Engineer: The target is mannose-6-phosphate isomerase from Methanopyri.

Target sequence: MTVSAEGERGPCGRVRELYSNDKVSVAEVSVRGEGEEHYHRRTFEVYYVIDGRGKVVLNGRPVDVGPGDVVAIEPGTRHKVIGNLRMLVVCIPPFDPEDVYRV

Starting minibinder: DERAKEEALRALAEARTPREFLRALARFMRVMREELEPRGRDFERFAEALEELARRRPSEGYLVYKRKQ

Predicted starting complex, target first:
Amino acid sequence: MTVSAEGERGPCGRVRELYSNDKVSVAEVSVRGEGEEHYHRRTFEVYYVIDGRGKVVLNGRPVDVGPGDVVAIEPGTRHKVIGNLRMLVVCIPPFDPEDVYRV
Amino acid sequence: DERAKEEALRALAEARTPREFLRALARFMRVMREELEPRGRDFERFAEALEELARRRPSEGYLVYKRKQ
Repeated sequence: MTVSAEGERGPCGRVRELYSNDKVSVAEVSVRGEGEEHYHRRTFEVYYVIDGRGKVVLNGRPVDVGPGDVVAIEPGTRHKVIGNLRMLVVCIPPFDPEDVYRV
Repeated sequence: DERAKEEALRALAEARTPREFLRALARFMRVMREELEPRGRDFERFAEALEELARRRPSEGYLVYKRKQ
């Protein structure tokens, strides 16, 4: 497994990749604040909250999240993350910055 | 274990419905649990939640699993 030495800001916050190949990516993401609202055309995205509290806004509807909660997000669904959260984020296919569409 | 990993990855690539994606992902997370010692419990709990979500009928483009407190 490959882990980035530096966190990078993406649409969901700072990112530390844990695993990636041509089919799937798994990252640990730390969010502090409010991420940018976006959607994907091809990517199925799944969150598992490790720690913290916050909200995932899904098509404008806020959903409270905390440790152990899971959010599965289909392509086309607008979403953003708000709060102080540490999560596993899975992208299928792997995270693609060209498949990020801001709202 | 390498065969199981390859089978899980194939299932992810072939999945077309949310149910298929969630089931394939649960299989993959269990394979990762065995390989990633510091994160193993989180991966198993994640896989369990994914299997629960896979039993639901998705609507509105997302699914949410709330862990009981």

Analyst: Every structure here, and every gain, loss or unchanged result, is a computed estimate rather than a measurement.

Engineer: The first round puts aspartate in place of the binder's Phe46, on helix 3, where the ring rests against target Val46, Tyr48, Val70, Leu88 and Val90. What happens?

Analyst: The modelled interface deteriorates sharply, and no reliable binding pose emerges. Burying a charge on this hydrophobic sheet is probably too costly. The starting design remains the template, the best so far, on which each round builds.

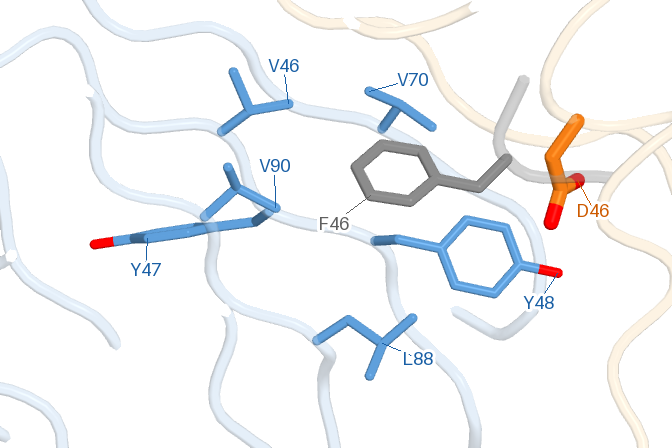
Aspartate (orange) in place of Phe46 (gray), overlaid on the earlier pose, with target Val46, Tyr48, Val70, Leu88 and Val90 in blue. Here and below, any dashes link polar atoms that lie close in one sampled model; a bond that most other predictions lack is treated as absent in the text.

Engineer: What about alanine in place of Leu9 and phenylalanine in place of Leu25? Leu9, on helix 1, touches target Lys23; Leu25, on helix 2, meets target Val46, Val90 and Ile92.

Analyst: The pair is predicted to impair binding greatly. Ala9 only grazes Lys23, while Phe25 keeps Val90 but trades Val46 and Ile92 for target Val24. The ring may be too bulky, though either change could be responsible.

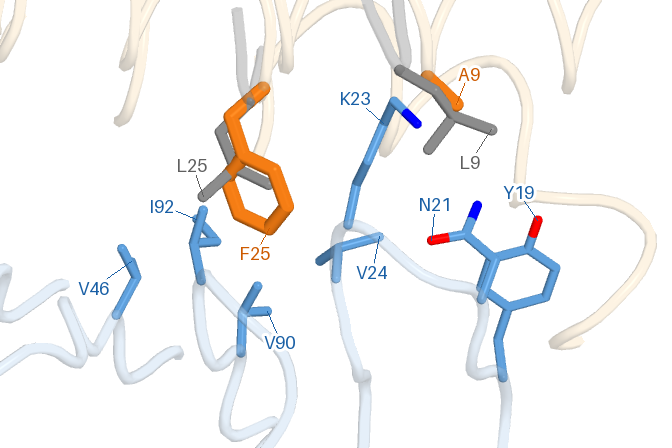
Alanine in place of Leu9 and phenylalanine in place of Leu25, near target Lys23, Val24 and Val90.

Engineer: The backbone of binder Gly61 hydrogen-bonds to target Glu74 and Thr77, and Tyr62, on the binder's strand, touches target Leu58. Suppose we put leucine in place of Gly61 and glutamate in place of Tyr62?

Analyst: That underperforms in silico. Leu61 leans on Glu74 but loses both hydrogen bonds, and Glu62 makes only glancing contacts. Glycine may allow a loop shape that leucine resists, but the missing aromatic ring could also matter.

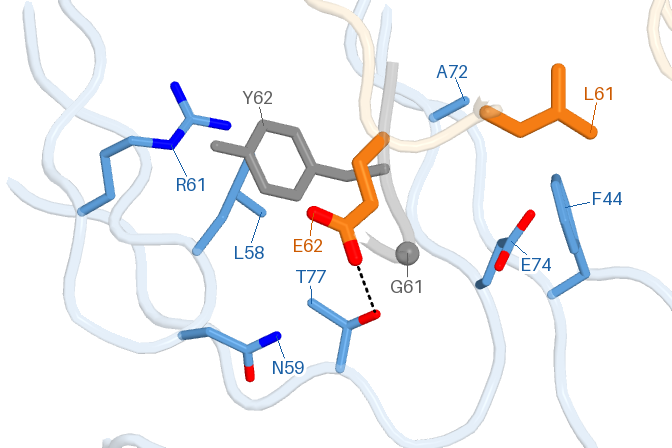
Leucine in place of Gly61 and glutamate in place of Tyr62, near target Leu58, Glu74 and Thr77.

Engineer: And isoleucine in place of Phe43, with tyrosine in place of Lys66? Phe43 contacts target Leu88, while Lys66 forms a salt bridge with target Asp69 and a hydrogen bond to the backbone of target Asp64.

Analyst: Predicted binding is about level, so the template stays. Ile43 scarcely reaches Leu88, and Tyr66 exchanges the lysine's contacts for a backbone bond to target Val70. The pose shifts, and new contacts elsewhere may offset the losses.

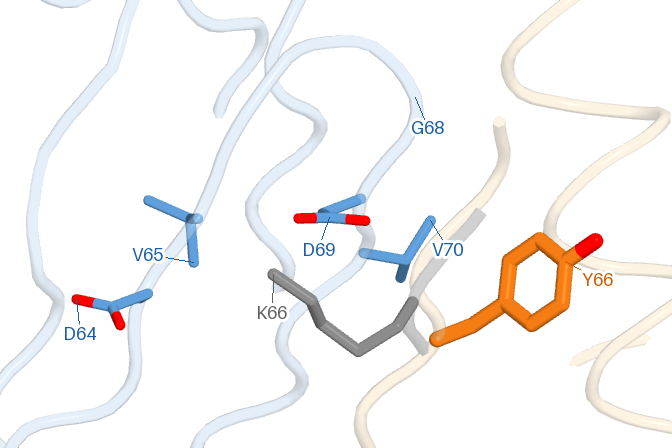
Tyrosine in place of Lys66, near target Asp64, Asp69 and Val70.

Engineer: On the binder's strand, Leu63 and Tyr65 pair through their backbones with target Ala72 and Val70, and Tyr65 also rests on Val70. How does valine in place of Leu63 fare alongside phenylalanine in place of Tyr65?

Analyst: The modelled interaction gets much weaker. Both backbone bonds survive, but the packing against Val70 goes, as do some helix 1 contacts. These differences don't readily explain so large a drop.

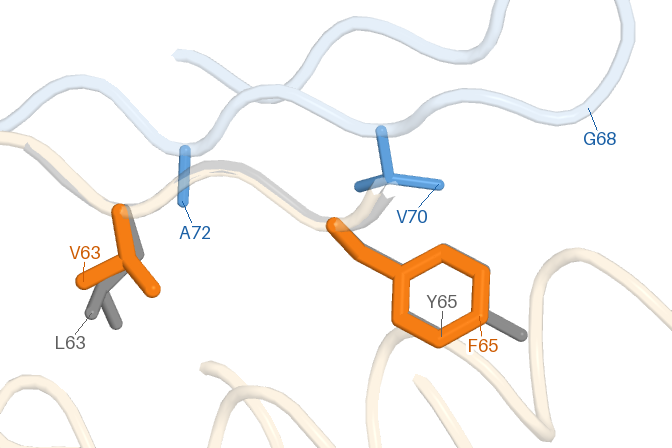
Valine in place of Leu63 and phenylalanine in place of Tyr65, near target Val70 and Ala72.

Engineer: What of alanine in place of Leu22, which touches target Phe44, plus tyrosine in place of Phe46 over the hydrophobic sheet?

Analyst: They are expected to reduce affinity substantially. Ala22 has no lasting contact, and Tyr46 retains only target Tyr48. The added hydroxyl may be unwelcome among nonpolar side chains, although the shortened leucine could share the blame.

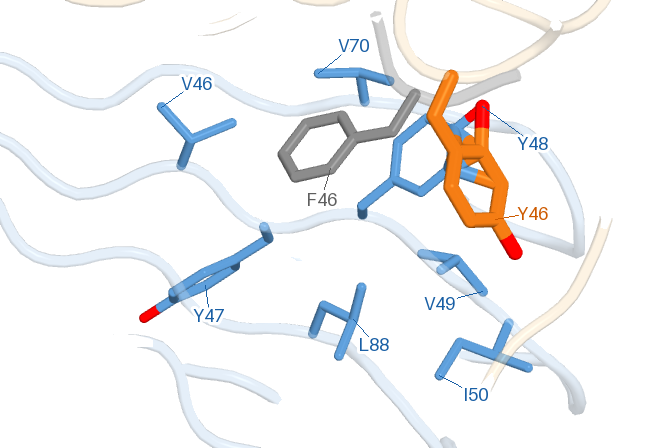
Tyrosine in place of Phe46, near target Val46, Tyr48, Val70 and Leu88.

Engineer: Binder Arg39, in a loop, forms a salt bridge with target Glu28 but lies near target Arg86. What follows from lysine in place of Arg39, with threonine in place of Tyr65 beside target Val70?

Analyst: The modelled interface deteriorates. Thr65 preserves the Val70 contacts. Lys39 keeps the salt bridge but sits near target Arg16 as well as Arg86, so repulsion may contribute, though the round can't separate the changes.

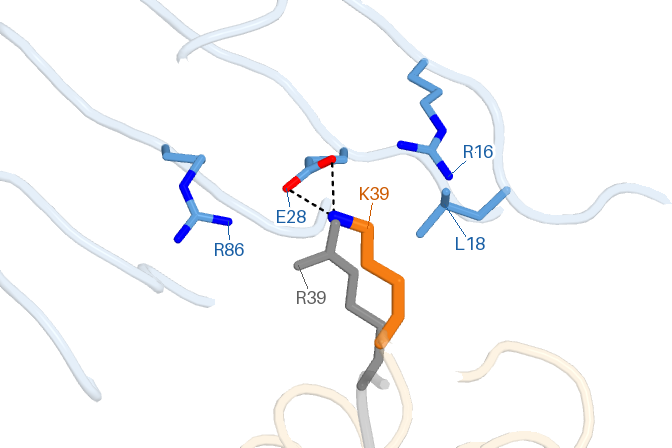
Lysine in place of Arg39, near target Arg16, Glu28 and Arg86.

Engineer: How about histidine in place of Phe28, which reaches from helix 2 to target Tyr19 and Val24?

Analyst: This change is predicted to impair binding. His28 holds Tyr19 but loses Val24, suggesting that a smaller, more polar ring covers this patch less well.

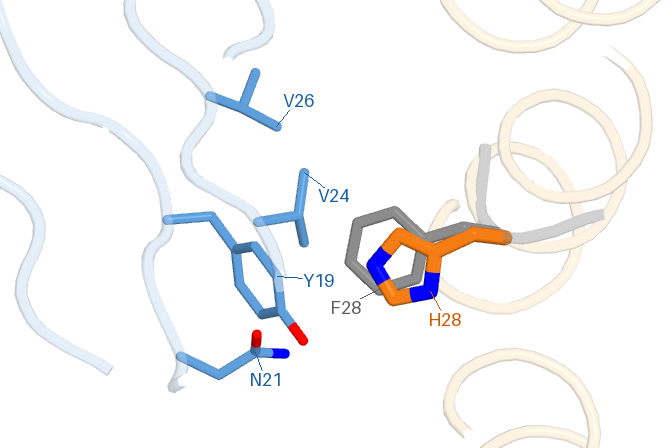
Histidine in place of Phe28, near target Tyr19 and Val24.

Engineer: And tyrosine in place of Arg39, the loop residue paired with target Glu28 and close to target Arg86?

Analyst: It outperforms the template in silico and is carried forward. Tyr39 hydrogen-bonds to Glu28 and lies against target Leu18, Ile50 and Leu88. It probably helps by keeping a polar link while covering hydrophobic surface and removing charge repulsion. Elsewhere, binder Asp42 gains a hydrogen bond to target Tyr48, and binder Tyr65 stops packing against target Val70.

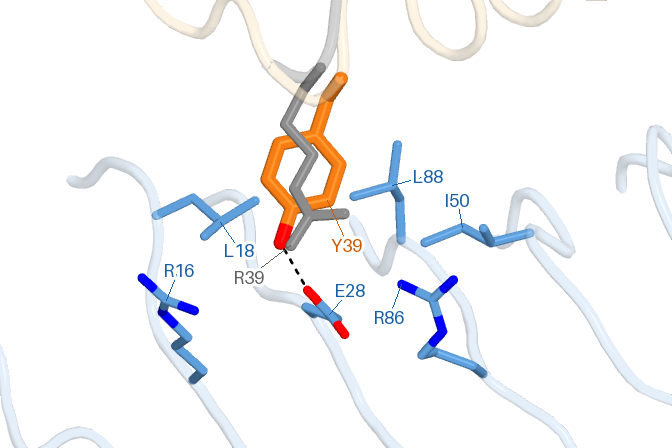
Tyrosine in place of Arg39, near target Leu18, Glu28, Ile50 and Leu88.

Engineer: On that template, consider leucine in place of Glu60 and leucine in place of Tyr65. The originals make backbone hydrogen bonds to target Asn59 and Val70, respectively.

Analyst: The modelled interaction gets weaker. Both bonds persist, but binder Asp42 loses its bond to target Tyr48. Contacts at the changed positions offer no clear explanation.

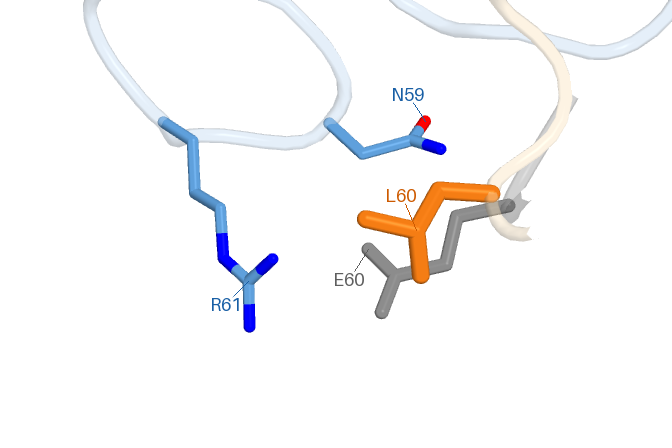
Leucine in place of Glu60, near target Asn59 and Arg61.

Engineer: What about proline in place of Leu9, now only brushing the area around target Lys23, and tryptophan in place of Phe46 on the hydrophobic sheet?

Analyst: The design underperforms in silico by a wide margin. Pro9 touches Lys23. Trp46 hydrogen-bonds to target Tyr48 and keeps target Leu88, but leaves the sheet's Val46, Val70 and Val90. Tryptophan may be too large to settle there, and proline may also disturb helix 1.

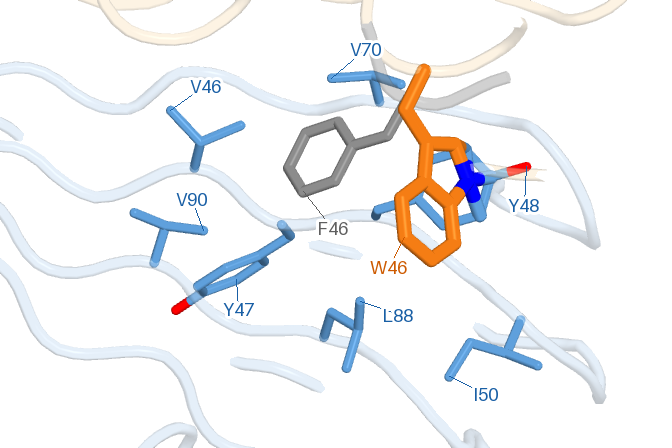
Tryptophan in place of Phe46, near target Val46, Tyr48, Val70, Leu88 and Val90.

Engineer: Binder Ala13 sits against target Lys23. What does glutamate in place of Ala13 do?

Analyst: Expected affinity is essentially unchanged, and the change isn't kept. Glu13 maintains the contact and adds a salt bridge, whose benefit may be cancelled by the cost of drawing both charges away from water.

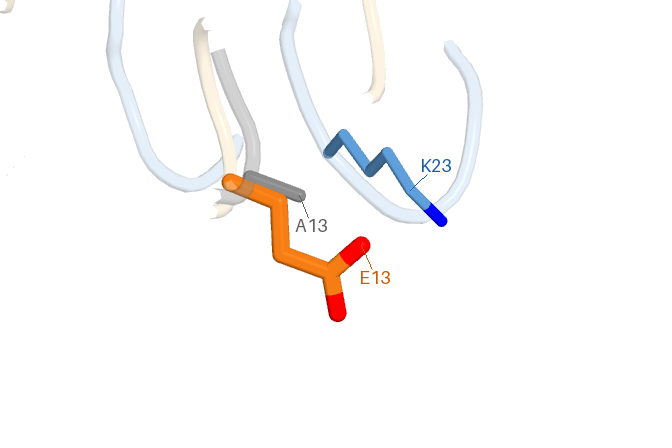
Glutamate in place of Ala13, beside target Lys23.

Engineer: And lysine in place of Glu60, the loop residue with a backbone bond to target Asn59?

Analyst: The design performs about the same in silico, so Glu60 stays. Lys60 only skims Asn59, suggesting that neither that bond nor the charge here is decisive.

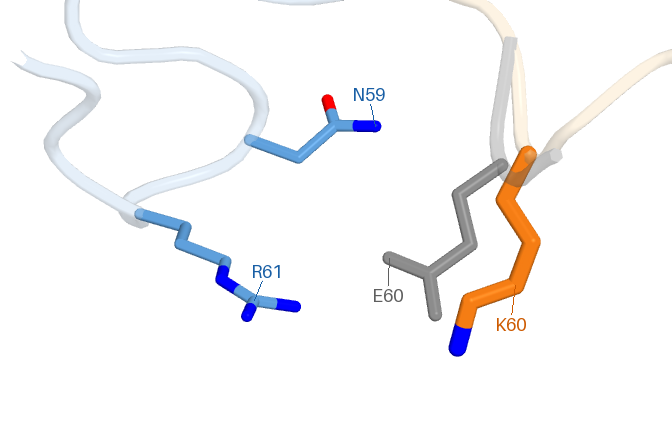
Lysine in place of Glu60, near target Asn59 and Arg61.

Engineer: Take tyrosine in place of Leu9, loosely touching target Tyr19 and Lys23, with phenylalanine in place of Leu25, which covers target Val46, Val90 and Ile92. What results?

Analyst: The modelled interface deteriorates severely. Tyr9 hydrogen-bonds to Tyr19, but Phe25 keeps only Val90. Both rounds with Phe25 lose Val46 and Ile92, which points to a poor fit, although both also alter Leu9.

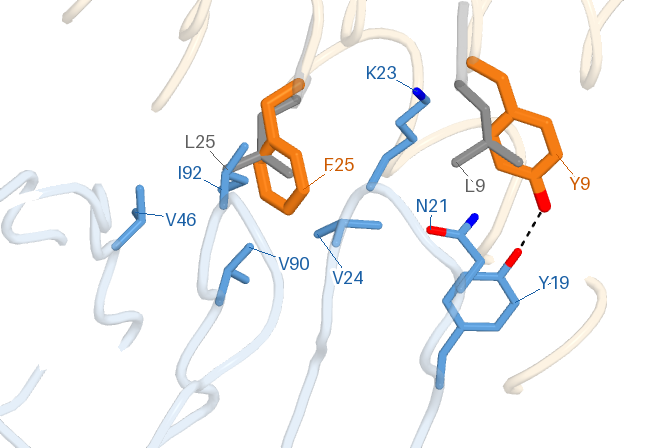
Tyrosine in place of Leu9 and phenylalanine in place of Leu25, near target Tyr19, Val46, Val90 and Ile92.

Engineer: Binder Pro18, on helix 2, rests on target Glu74, which the binder's loop residue Pro58 hardly reaches. What about serine in place of Pro18 and methionine in place of Pro58?

Analyst: Together they are expected to enhance affinity, and both join the template. Ser18 hydrogen-bonds to Glu74 and touches target Phe44, while Met58 lies against Glu74. The small hydroxyl, the longer flexible side chain, or both may account for the gain.

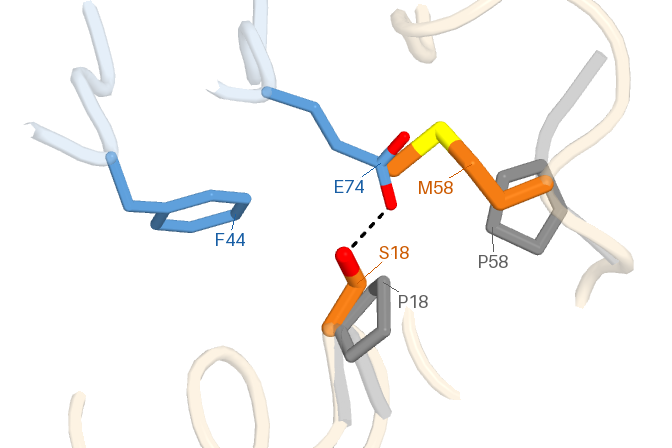
Serine in place of Pro18 and methionine in place of Pro58, near target Phe44 and Glu74.

Engineer: How does serine in place of Glu37 fare? That loop residue has no stable contact with the target.

Analyst: Predicted binding holds roughly steady, and the template is retained. Ser37 doesn't engage the target either, which probably explains the indifference.

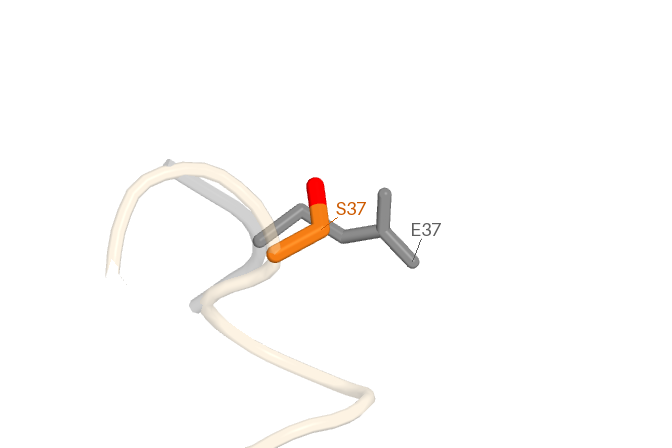
Serine in place of Glu37, with no target residue close enough to show.

Engineer: And isoleucine in place of Leu12, which contacts target Val24, with leucine in place of Met29, which just grazes target Val26?

Analyst: The modelled interaction gets stronger, and both changes are kept. Ile12 reaches target Ile92 as well as Val24, Leu29 has no consistent contact, and binder Lys5 leaves target Tyr19. Isoleucine's branching may suit this hydrophobic spot, but neither change is tested alone.

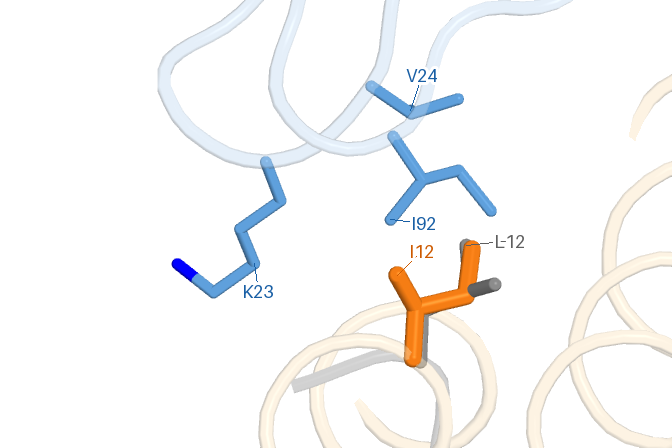
Isoleucine in place of Leu12, near target Lys23, Val24 and Ile92.

Engineer: Which design is best overall?

Analyst: The one carrying Ile12, Ser18, Leu29, Tyr39 and Met58. It far outperforms the start in silico, with a confidently predicted interface.

Its sequence: DERAKEEALRAIAEARTSREFLRALARFLRVMREELEPYGRDFERFAEALEELARRRMSEGYLVYKRKQ

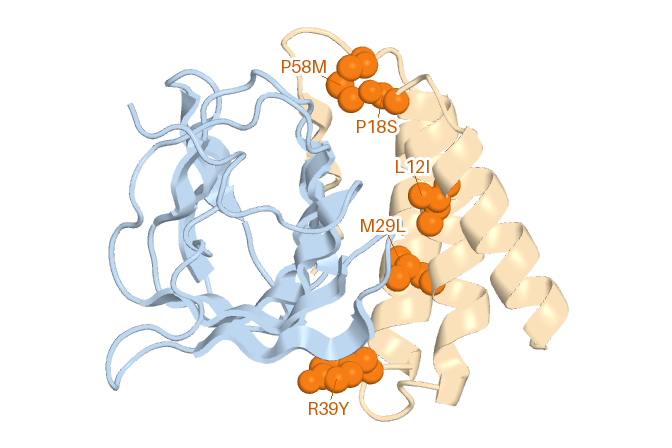
The final complex, with the target pale blue, the binder pale orange and side chains that differ from the start as orange spheres.

Engineer: What does this target want from a binder?

Analyst: The predictions favor closely fitted hydrophobic side chains on its sheet. Binder Phe46 covers target Val46, Tyr48, Val70, Leu88 and Val90, supported by binder Leu25. Binder Phe28 spans target Tyr19 and Val24, and binder Ile12 reaches target Ile92.

Around that core, they favor uncharged residues facing the target's glutamates: tyrosine at binder position 39 for Glu28, and serine at 18 together with methionine at 58 for Glu74. Binder Gly61, Leu63 and Tyr65 pair through their backbones with target Glu74, Ala72 and Val70.

They disfavor charge, a hydroxyl or extra bulk at binder position 46, histidine at 28, phenylalanine at 25, and the tested replacements from Gly61 to Tyr65, though most of that evidence comes from paired changes. Adding a salt bridge at binder position 13 or altering the charge at 37 or 60 brings no clear predicted gain.